Student: The target is a DndE family protein from Endozoicomonadaceae: MLPNRIKLSKKAEDTLGIIQGRTGLRPNALARLAIAHALEIGSLKNGVSSKQDGVKDALATSTLLGDDAEVYAMLIRQQVKEHDLGKVVAQLVDDGLGLFSGVNHLRDLFVKCKGKVA

The starting minibinder is: MSKSKIADSEDEIIEILESNPGSVKEMSKKLYKEAKMVEKGKIDPKEVIRLLIEKLLREIAEYLMSQ

The predicted pose of the binder on its target:
Amino acid sequence: MLPNRIKLSKKAEDTLGIIQGRTGLRPNALARLAIAHALEIGSLKNGVSSKQDGVKDALATSTLLGDDAEVYAMLIRQQVKEHDLGKVVAQLVDDGLGLFSGVNHLRDLFVKCKGKVA
Amino acid sequence: MSKSKIADSEDEIIEILESNPGSVKEMSKKLYKEAKMVEKGKIDPKEVIRLLIEKLLREIAEYLMSQ
Repeated sequence: MLPNRIKLSKKAEDTLGIIQGRTGLRPNALARLAIAHALEIGSLKNGVSSKQDGVKDALATSTLLGDDAEVYAMLIRQQVKEHDLGKVVAQLVDDGLGLFSGVNHLRDLFVKCKGKVA
Repeated sequence: MSKSKIADSEDEIIEILESNPGSVKEMSKKLYKEAKMVEKGKIDPKEVIRLLIEKLLREIAEYLMSQ
């Protein structure tokens, strides 16, 4: 079950700010895309070790994940048995933002996340 | 946000908007329904993840075009 609030890592907070400055996208949109991309590649098999050491207040889960929060929870439960789902989400943000390193333009983000349609 | 950044990505934005003609609201309904099917073992979780990514990209594209 997802917690009411999620604390991100400091690195995630910093990277979201950097990519927001480069692309103009809202941090929550970037974070959601990072989480979904990380789920797609199965990054959780590498472990759940997020420090959750962000300096900002913990985010309301509904603010971070939006209307699809339950969909994220269902997908996460398919990949891991970790009980601390807030830490899992924070890890997914770390993983996905790591995969977005080097994104300087919106086109780069679309190309990275564009999957096979069928 | 710079208009030149949007202009540089315009072809990608248009492609996203045209490739998935359904509304974001309908995509969310489909996502929830399909996620329930994943829990029942009836559908590959990767199909739901892909649809989630498509919805997120469409939301971004719609936001950028509304600016």

Tutor: Every structure and change in binding here is a computer prediction, not a laboratory measurement.

Student: The first round makes Glu15Asp, Leu52Tyr, Leu56Met and Leu57Phe in the binder. Glu15 pairs with the target's Lys114, and the leucines cover target Ala36 and Tyr72, Arg32 and Leu33, and the patch around Phe110, respectively. What happens?

Tutor: The design is predicted to bind worse. Asp15 switches to target Arg107 and the replacements on helix 3 reach extra residues, but binder Ile13 and Ile53 lose contacts. The bulkier side chains may crowd their neighbors.

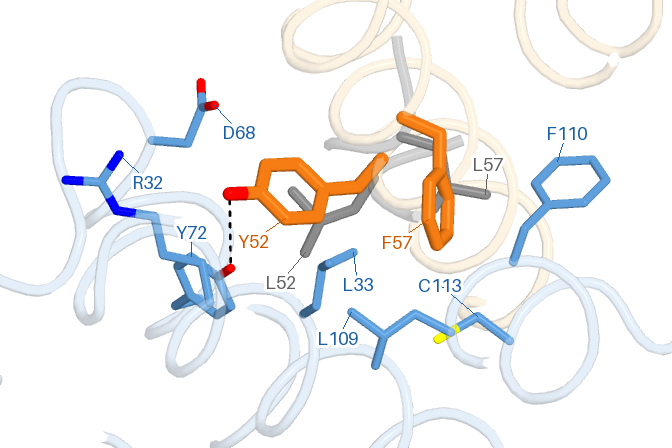
Leu57Phe and Leu52Tyr near target Phe110 and Tyr72, with old side chains gray, new ones orange and target residues blue. Dashes in these pictures mark polar contacts in a single prediction; a bond that most other predictions lack is treated as absent in the text.

Student: What about Leu31Ile, Ala35Thr, Arg50Lys and Leu57Ile? Leu31 and Ala35 touch target Val71, Ala35 also Met74; Leu57 lies against Phe110, and Arg50 has no steady partner.

Tutor: Computed binding hardly moves, so the parent sequence stays. Ile31 keeps Val71, Thr35 keeps Met74, and Ile57 keeps Phe110 while losing target Leu33 and Cys113. These modest swaps seem tolerable together.

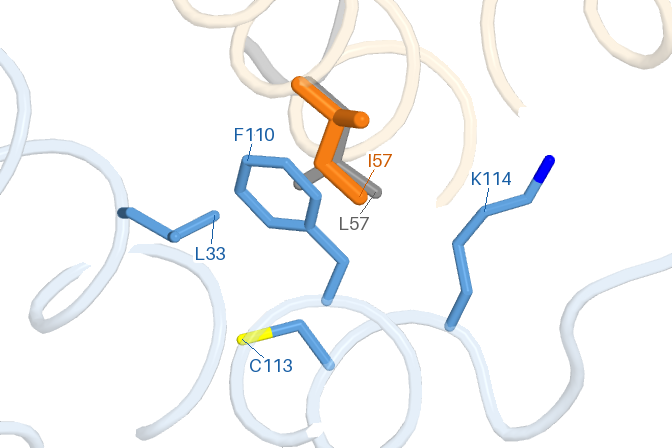
Leu57Ile beside target Leu33, Phe110, Cys113 and Lys114.

Student: And Glu10Leu with Glu62Asp, where neither glutamate steadily touches the target?

Tutor: Computed binding goes up, and both edits enter the parent sequence. Neither new residue makes steady contact, but binder Asp8 gains a backbone hydrogen bond with target Arg107, and Arg50 bonds to the backbone of target Cys113. Any benefit is presumably indirect.

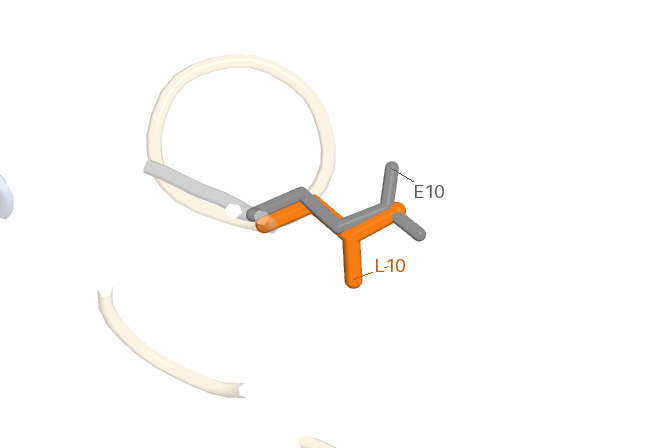
Glu10Leu, with no target residue close enough to show.

Student: Next come Asp8Gln, Ser9Met, Tyr32Val and Leu56Met. Asp8 and Ser9 bond to target Arg107, Tyr32 rests on Glu70 and Met74, and Leu56 on Arg32 and Leu33.

Tutor: This scores below the parent sequence. Gln8 and Val32 have no steady partners, Met9 moves to target Val103, and Met56 keeps the leucine's contacts. Losing the bonds to Arg107 and the aromatic ring could both matter.

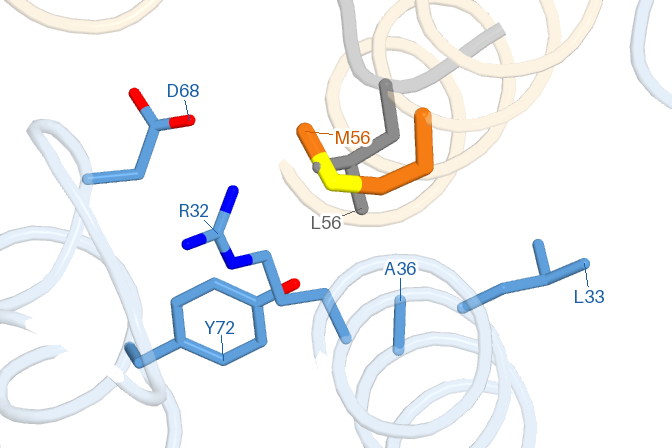
Leu56Met near target Arg32 and Leu33.

Student: How do Leu52Met and Lys55Ile fare? Leu52 sits on target Ala36 and Tyr72, and Lys55 forms a salt bridge with Asp68.

Tutor: They are predicted to destabilize the complex. Met52 additionally reaches target Val71 and Leu75, but Ile55 loses Asp68. Removing that acid's polar partner may outweigh the extra packing.

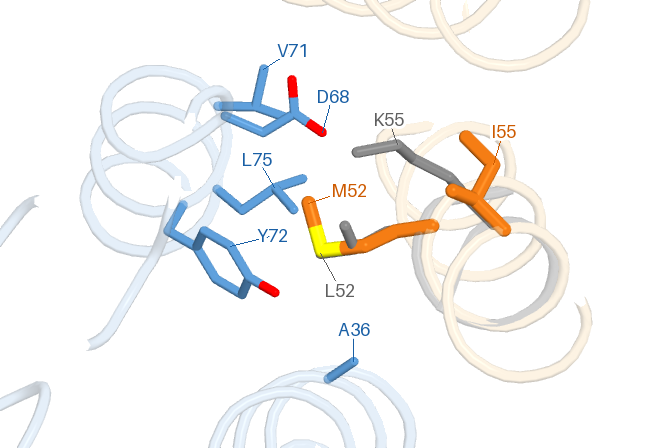
Leu52Met and Lys55Ile near target Asp68, Val71, Tyr72 and Leu75.

Student: Consider Val38Asp, Pro45Val, Leu57Arg and Leu64Pro. Val38 and Pro45 touch target Gln78, Leu57 the Phe110 patch, and Leu64 touches Leu25 and Leu106.

Tutor: Computed binding falls sharply, and the binder shifts position. Asp38 and Val45 still meet Gln78, but Arg57 retains only Phe110 and Pro64 merely grazes the target. A charge on a greasy patch and a proline within a helix are both plausible causes.

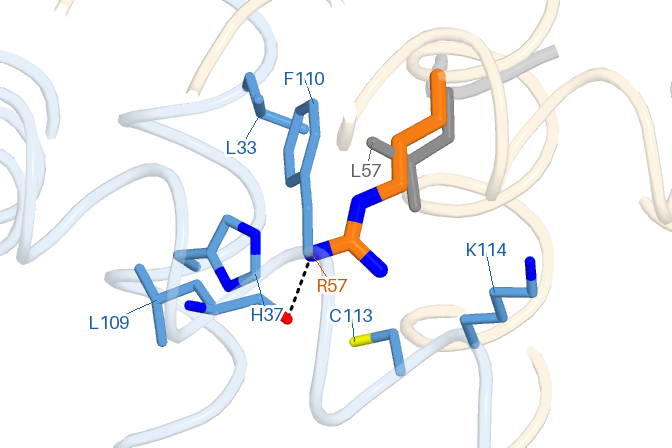
Leu57Arg near target Leu33, Phe110 and Cys113.

Student: What of Ser9Ala, Glu15Asp, Ile16Val and Pro45Ile? Ser9 bonds to the backbone of target Arg107, Glu15 pairs with Lys114 and Lys116, Ile16 touches Phe110, and Pro45 touches Gln78.

Tutor: This is predicted to bind better, and all four edits carry forward. Ala9 nestles against target Leu106 and Arg107, Asp15 keeps Lys114, Val16 adds Lys114, and Ile45 adds Leu75. Binder Glu12 also gains a salt bridge to Lys114. Smaller side chains may seat helix 1 more snugly while Ile45 extends the hydrophobic contact, but their shares cannot be separated.

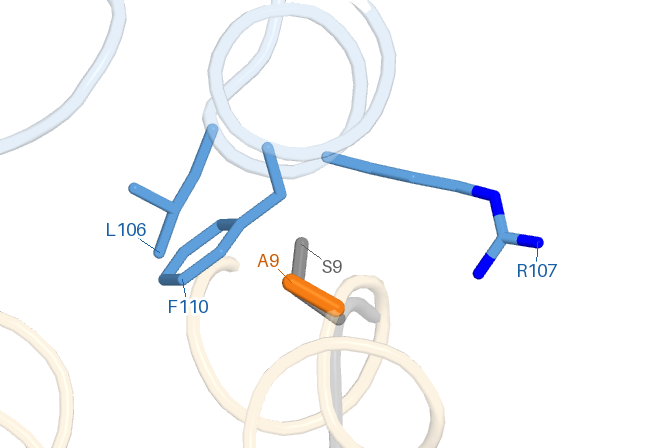
Ser9Ala beside target Leu106, Arg107 and Phe110.

Student: Met1Pro and Glu54Lys replace residues with no steady target contact. Does that matter?

Tutor: The pair scores below the parent sequence. Neither new residue engages the target, yet binder Glu12 and Val16 lose their packing on target Phe110. The contacts don't reveal why.

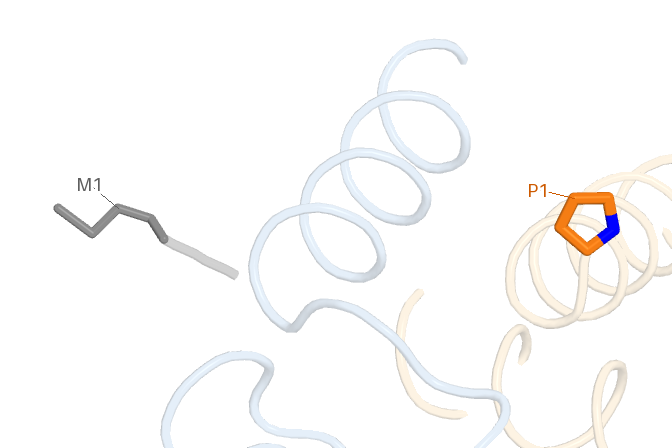
Met1Pro, with the old binder laid onto the new pose and no target residue near enough to show.

Student: And Ile6Phe with Leu56Tyr? Ile6 grazes target Leu106, while Leu56 lies on Arg32 and Leu33.

Tutor: Predicted binding is much worse. Phe6 still only grazes. Tyr56 reaches target Tyr72 and hydrogen-bonds to Asp68, but binder Ile49 and Ile60 lose contacts. The ring may disturb the fit of helix 3, costing more than its new bond earns.

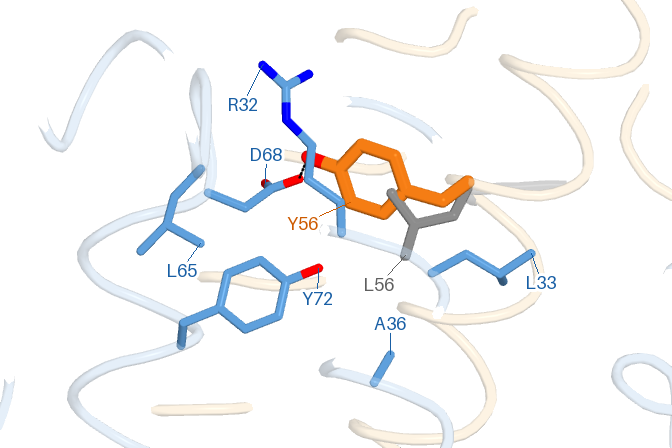
Leu56Tyr among target Arg32, Leu33, Asp68 and Tyr72.

Student: What about Lys55Tyr and Glu59Gln? Lys55 pairs with target Asp68, and Glu59 has no steady partner.

Tutor: They score level with the parent sequence and aren't kept. Tyr55 packs against Asp68 and hydrogen-bonds to it, while Gln59 stays free. Alongside the earlier isoleucine, this suggests a hydrogen bond can stand in for the salt bridge.

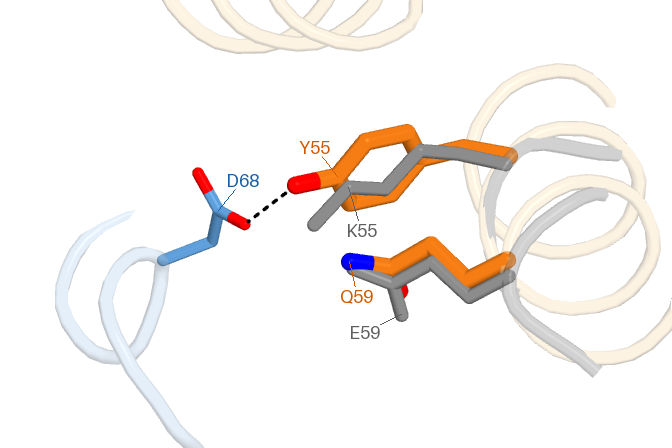
Lys55Tyr and Glu59Gln, shown with target Asp68.

Student: Now take Tyr32Phe, Val48Asp, Leu56Met and Leu57Phe. Tyr32 covers target Val71 and Met74, Val48 touches Leu75, and the leucines share Leu33.

Tutor: These are predicted to destabilize the complex badly. All four keep their partners, but Asp48 puts a charge against hydrophobic Leu75, and binder Ile49 loses that contact. That is a likely cost, though Met56 and Phe57 also featured in the first round's decline.

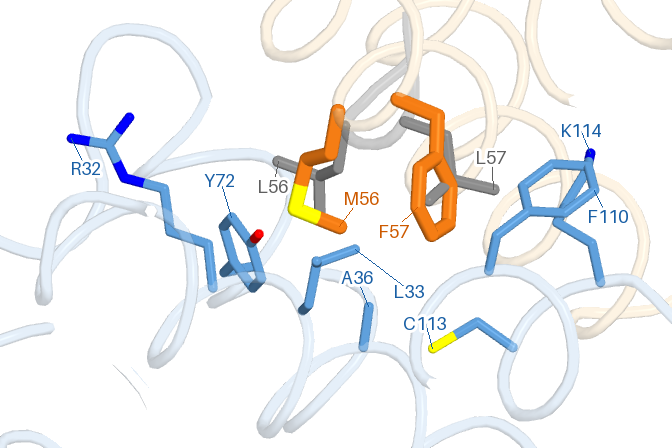
Leu57Phe and Leu56Met near target Arg32, Leu33 and Phe110.

Student: How about Arg50Lys with Glu59Gln? Arg50 now pairs with target Glu40 and bonds to the backbone of Cys113; Glu59 remains free.

Tutor: Computed binding drops steeply. Lys50 only brushes Glu40 and loses both bonds. Since Gln59 was tolerated earlier, lysine is the likelier cause: it lacks arginine's broad, forked hydrogen-bonding tip. The same edit seemed harmless in the second round, when Arg50 had no bonds to lose.

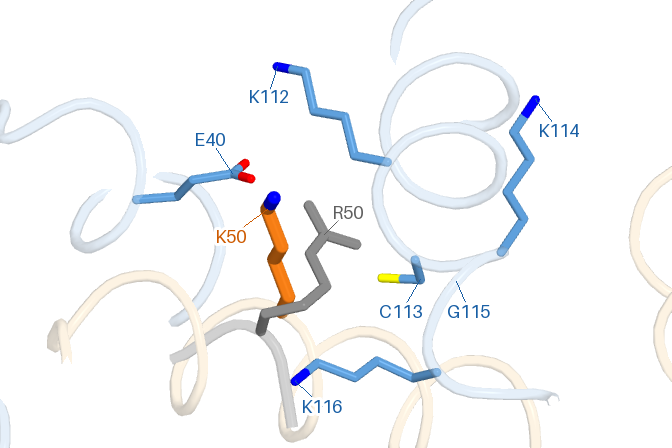
Arg50Lys near target Glu40, Cys113 and Lys116.

Student: Then Asp15Thr, Tyr32Glu, Ala35Gly and Leu52Lys? Asp15 pairs with target Lys114, Tyr32 and Ala35 touch Met74, and Leu52 touches Ala36 and Tyr72.

Tutor: This scores far below the parent sequence, and no reliable bound arrangement emerges, so new contacts are unknown. Charges replacing hydrophobic packing, a helix-loosening glycine and the removal of Lys114's partner acid could each contribute.

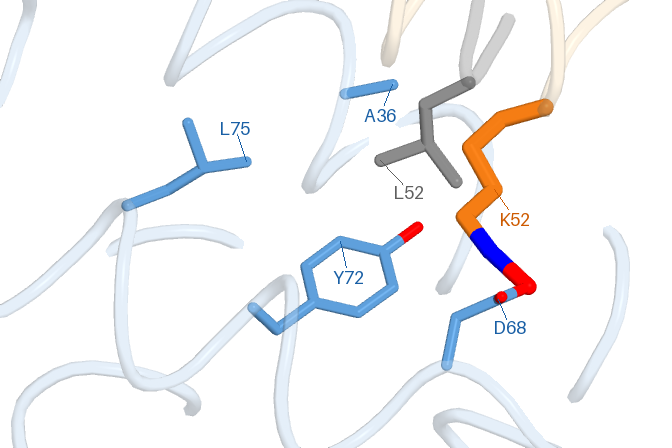
Leu52Lys with target Ala36, Asp68, Tyr72 and Leu75.

Student: What do Glu12Leu and Ala35Ile do? Glu12 forms salt bridges with target Arg107 and Lys114 and lies on Phe110; Ala35 touches Met74.

Tutor: Computed binding is essentially unchanged, so the parent sequence stays. Leu12 still packs against Arg107 and Phe110, and Ile35 adds target Leu75. Either those salt bridges contribute little or the new packing offsets their loss.

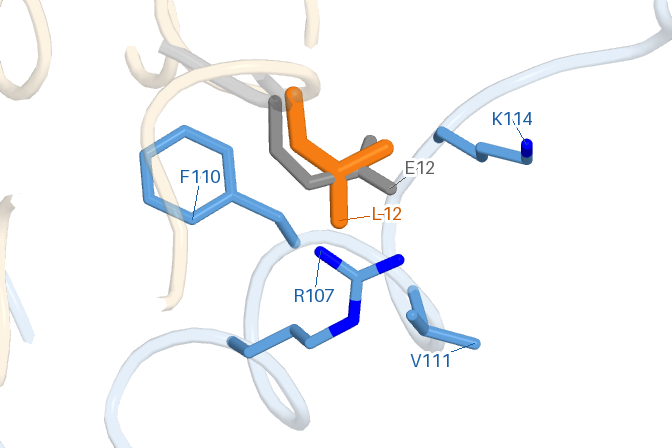
Glu12Leu beside target Arg107, Phe110 and Lys114.

Student: And Leu31Val with Ile49Val? Leu31 touches target Val71, and Ile49 touches Leu39, Glu40 and Leu75.

Tutor: The pair is predicted to bind worse. Val31 keeps Val71, while Val49 trades Leu75 for Ala36, and binder Ser28 loses its hydrogen bond to target Asp68. Shorter side chains probably fill this surface less well.

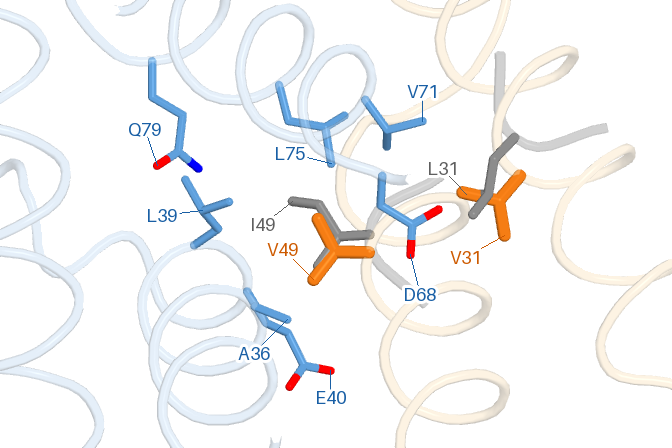
Ile49Val and Leu31Val near target Ala36, Leu39, Val71 and Leu75.

Student: What about Lys5His with Arg50Lys? Lys5 skims the target around Arg22, and Arg50 holds Glu40 and Cys113.

Tutor: Computed binding goes down. His5 meets target His105, but Lys50 has no steady partner. This second decline with lysine strengthens the case for arginine.

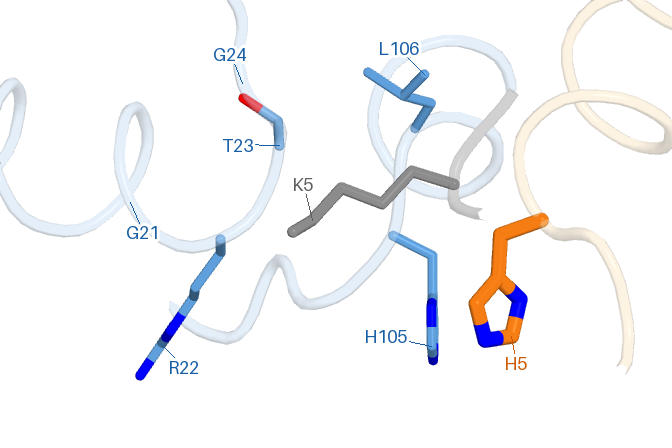
Lys5His near target Arg22, His105 and Leu106.

Student: Consider Ala35Phe, Glu39Gln, Leu52Thr and Leu64Met. Ala35 touches target Met74, Glu39 pairs with Arg77, Leu52 covers Ala36 and Tyr72, and Leu64 covers Leu25, Leu106 and Phe110.

Tutor: The design is predicted to bind far worse. Phe35 reaches nothing new, Gln39 loses the salt bridge, Thr52 loses Ala36, and Met64 loses Phe110. Contact thins along helices 2 and 3, so the cost may be shared.

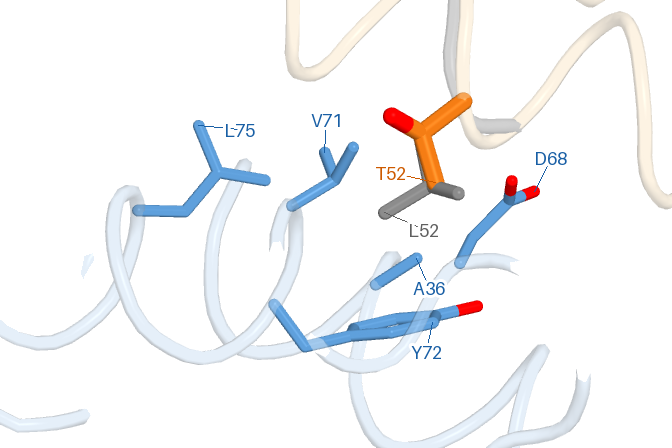
Leu52Thr near target Ala36 and Tyr72.

Student: And Tyr32Asp, Ala35Val, Glu39Gln and Ile45Ala? Tyr32 and Ala35 touch target Met74, Glu39 pairs with Arg77, and Ile45 rests on Leu75 and Gln78.

Tutor: They are predicted to destabilize the complex, and the binder changes position. Val35 adds target Val71, but Asp32 loses contact, Gln39 gives up Arg77, and Ala45 barely reaches its partners. Less hydrophobic cover probably lets the binder slide.

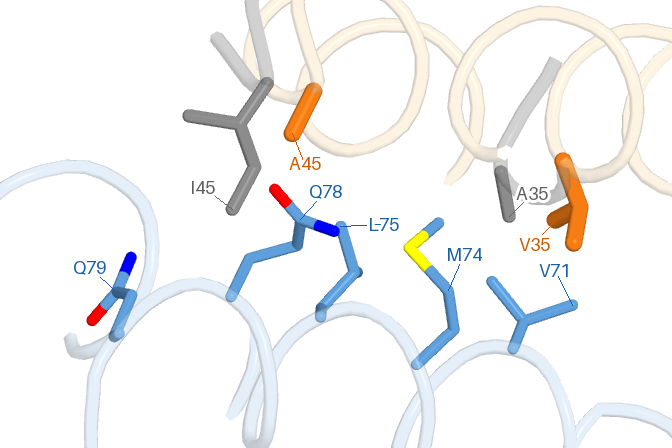
Ala35Val and Ile45Ala near target Val71, Met74, Leu75 and Gln78.

Student: Which design comes out best, then?

Tutor: The one from the seventh round, carrying Ser9Ala, Glu10Leu, Glu15Asp, Ile16Val, Pro45Ile and Glu62Asp. It is predicted to bind better than the start, with a confidently modelled interface: MSKSKIADALDEIIDVLESNPGSVKEMSKKLYKEAKMVEKGKIDIKEVIRLLIEKLLREIADYLMSQ

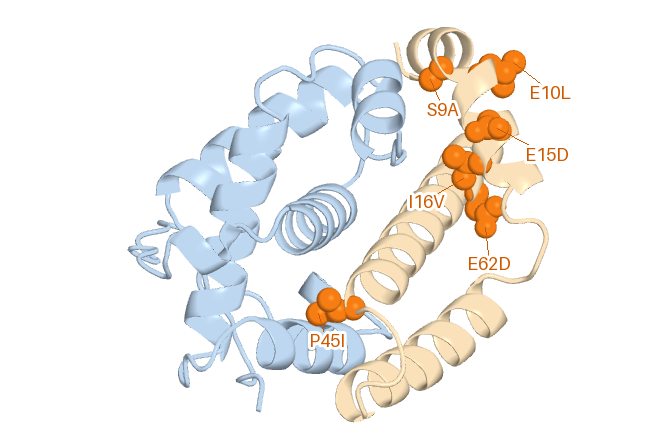
The final complex, with the target pale blue, the binder pale orange and side chains that differ from the start as orange spheres.

Student: What does this target want from a binder?

Tutor: The predictions favor an aliphatic face on helix 3. Binder Ile45, Val48 and Ile49 cover target Leu75, Leu52 and Ile53 cover Ala36, and Leu56, Leu57, Ile60 and Leu64 span the surface around Leu33 and Phe110. On helix 1, they favor compact Ala9 and Val16 near the target's Arg107 and Phe110, and on helix 2, Tyr32 over Val71 and Met74.

Among polar contacts, they favor Arg50 against target Glu40 and Cys113, a hydrogen-bond donor at binder position 55 for Asp68, and acids at 15 and 39 for Lys114 and Arg77. Positions 12 and 35 appear more forgiving.

They disfavor charges at binder positions 32, 48, 52 and 57, aromatic rings at 52, 56 and 57, proline at 64 and lysine in place of an engaged Arg50. Because edits always came in groups, each preference is an inference.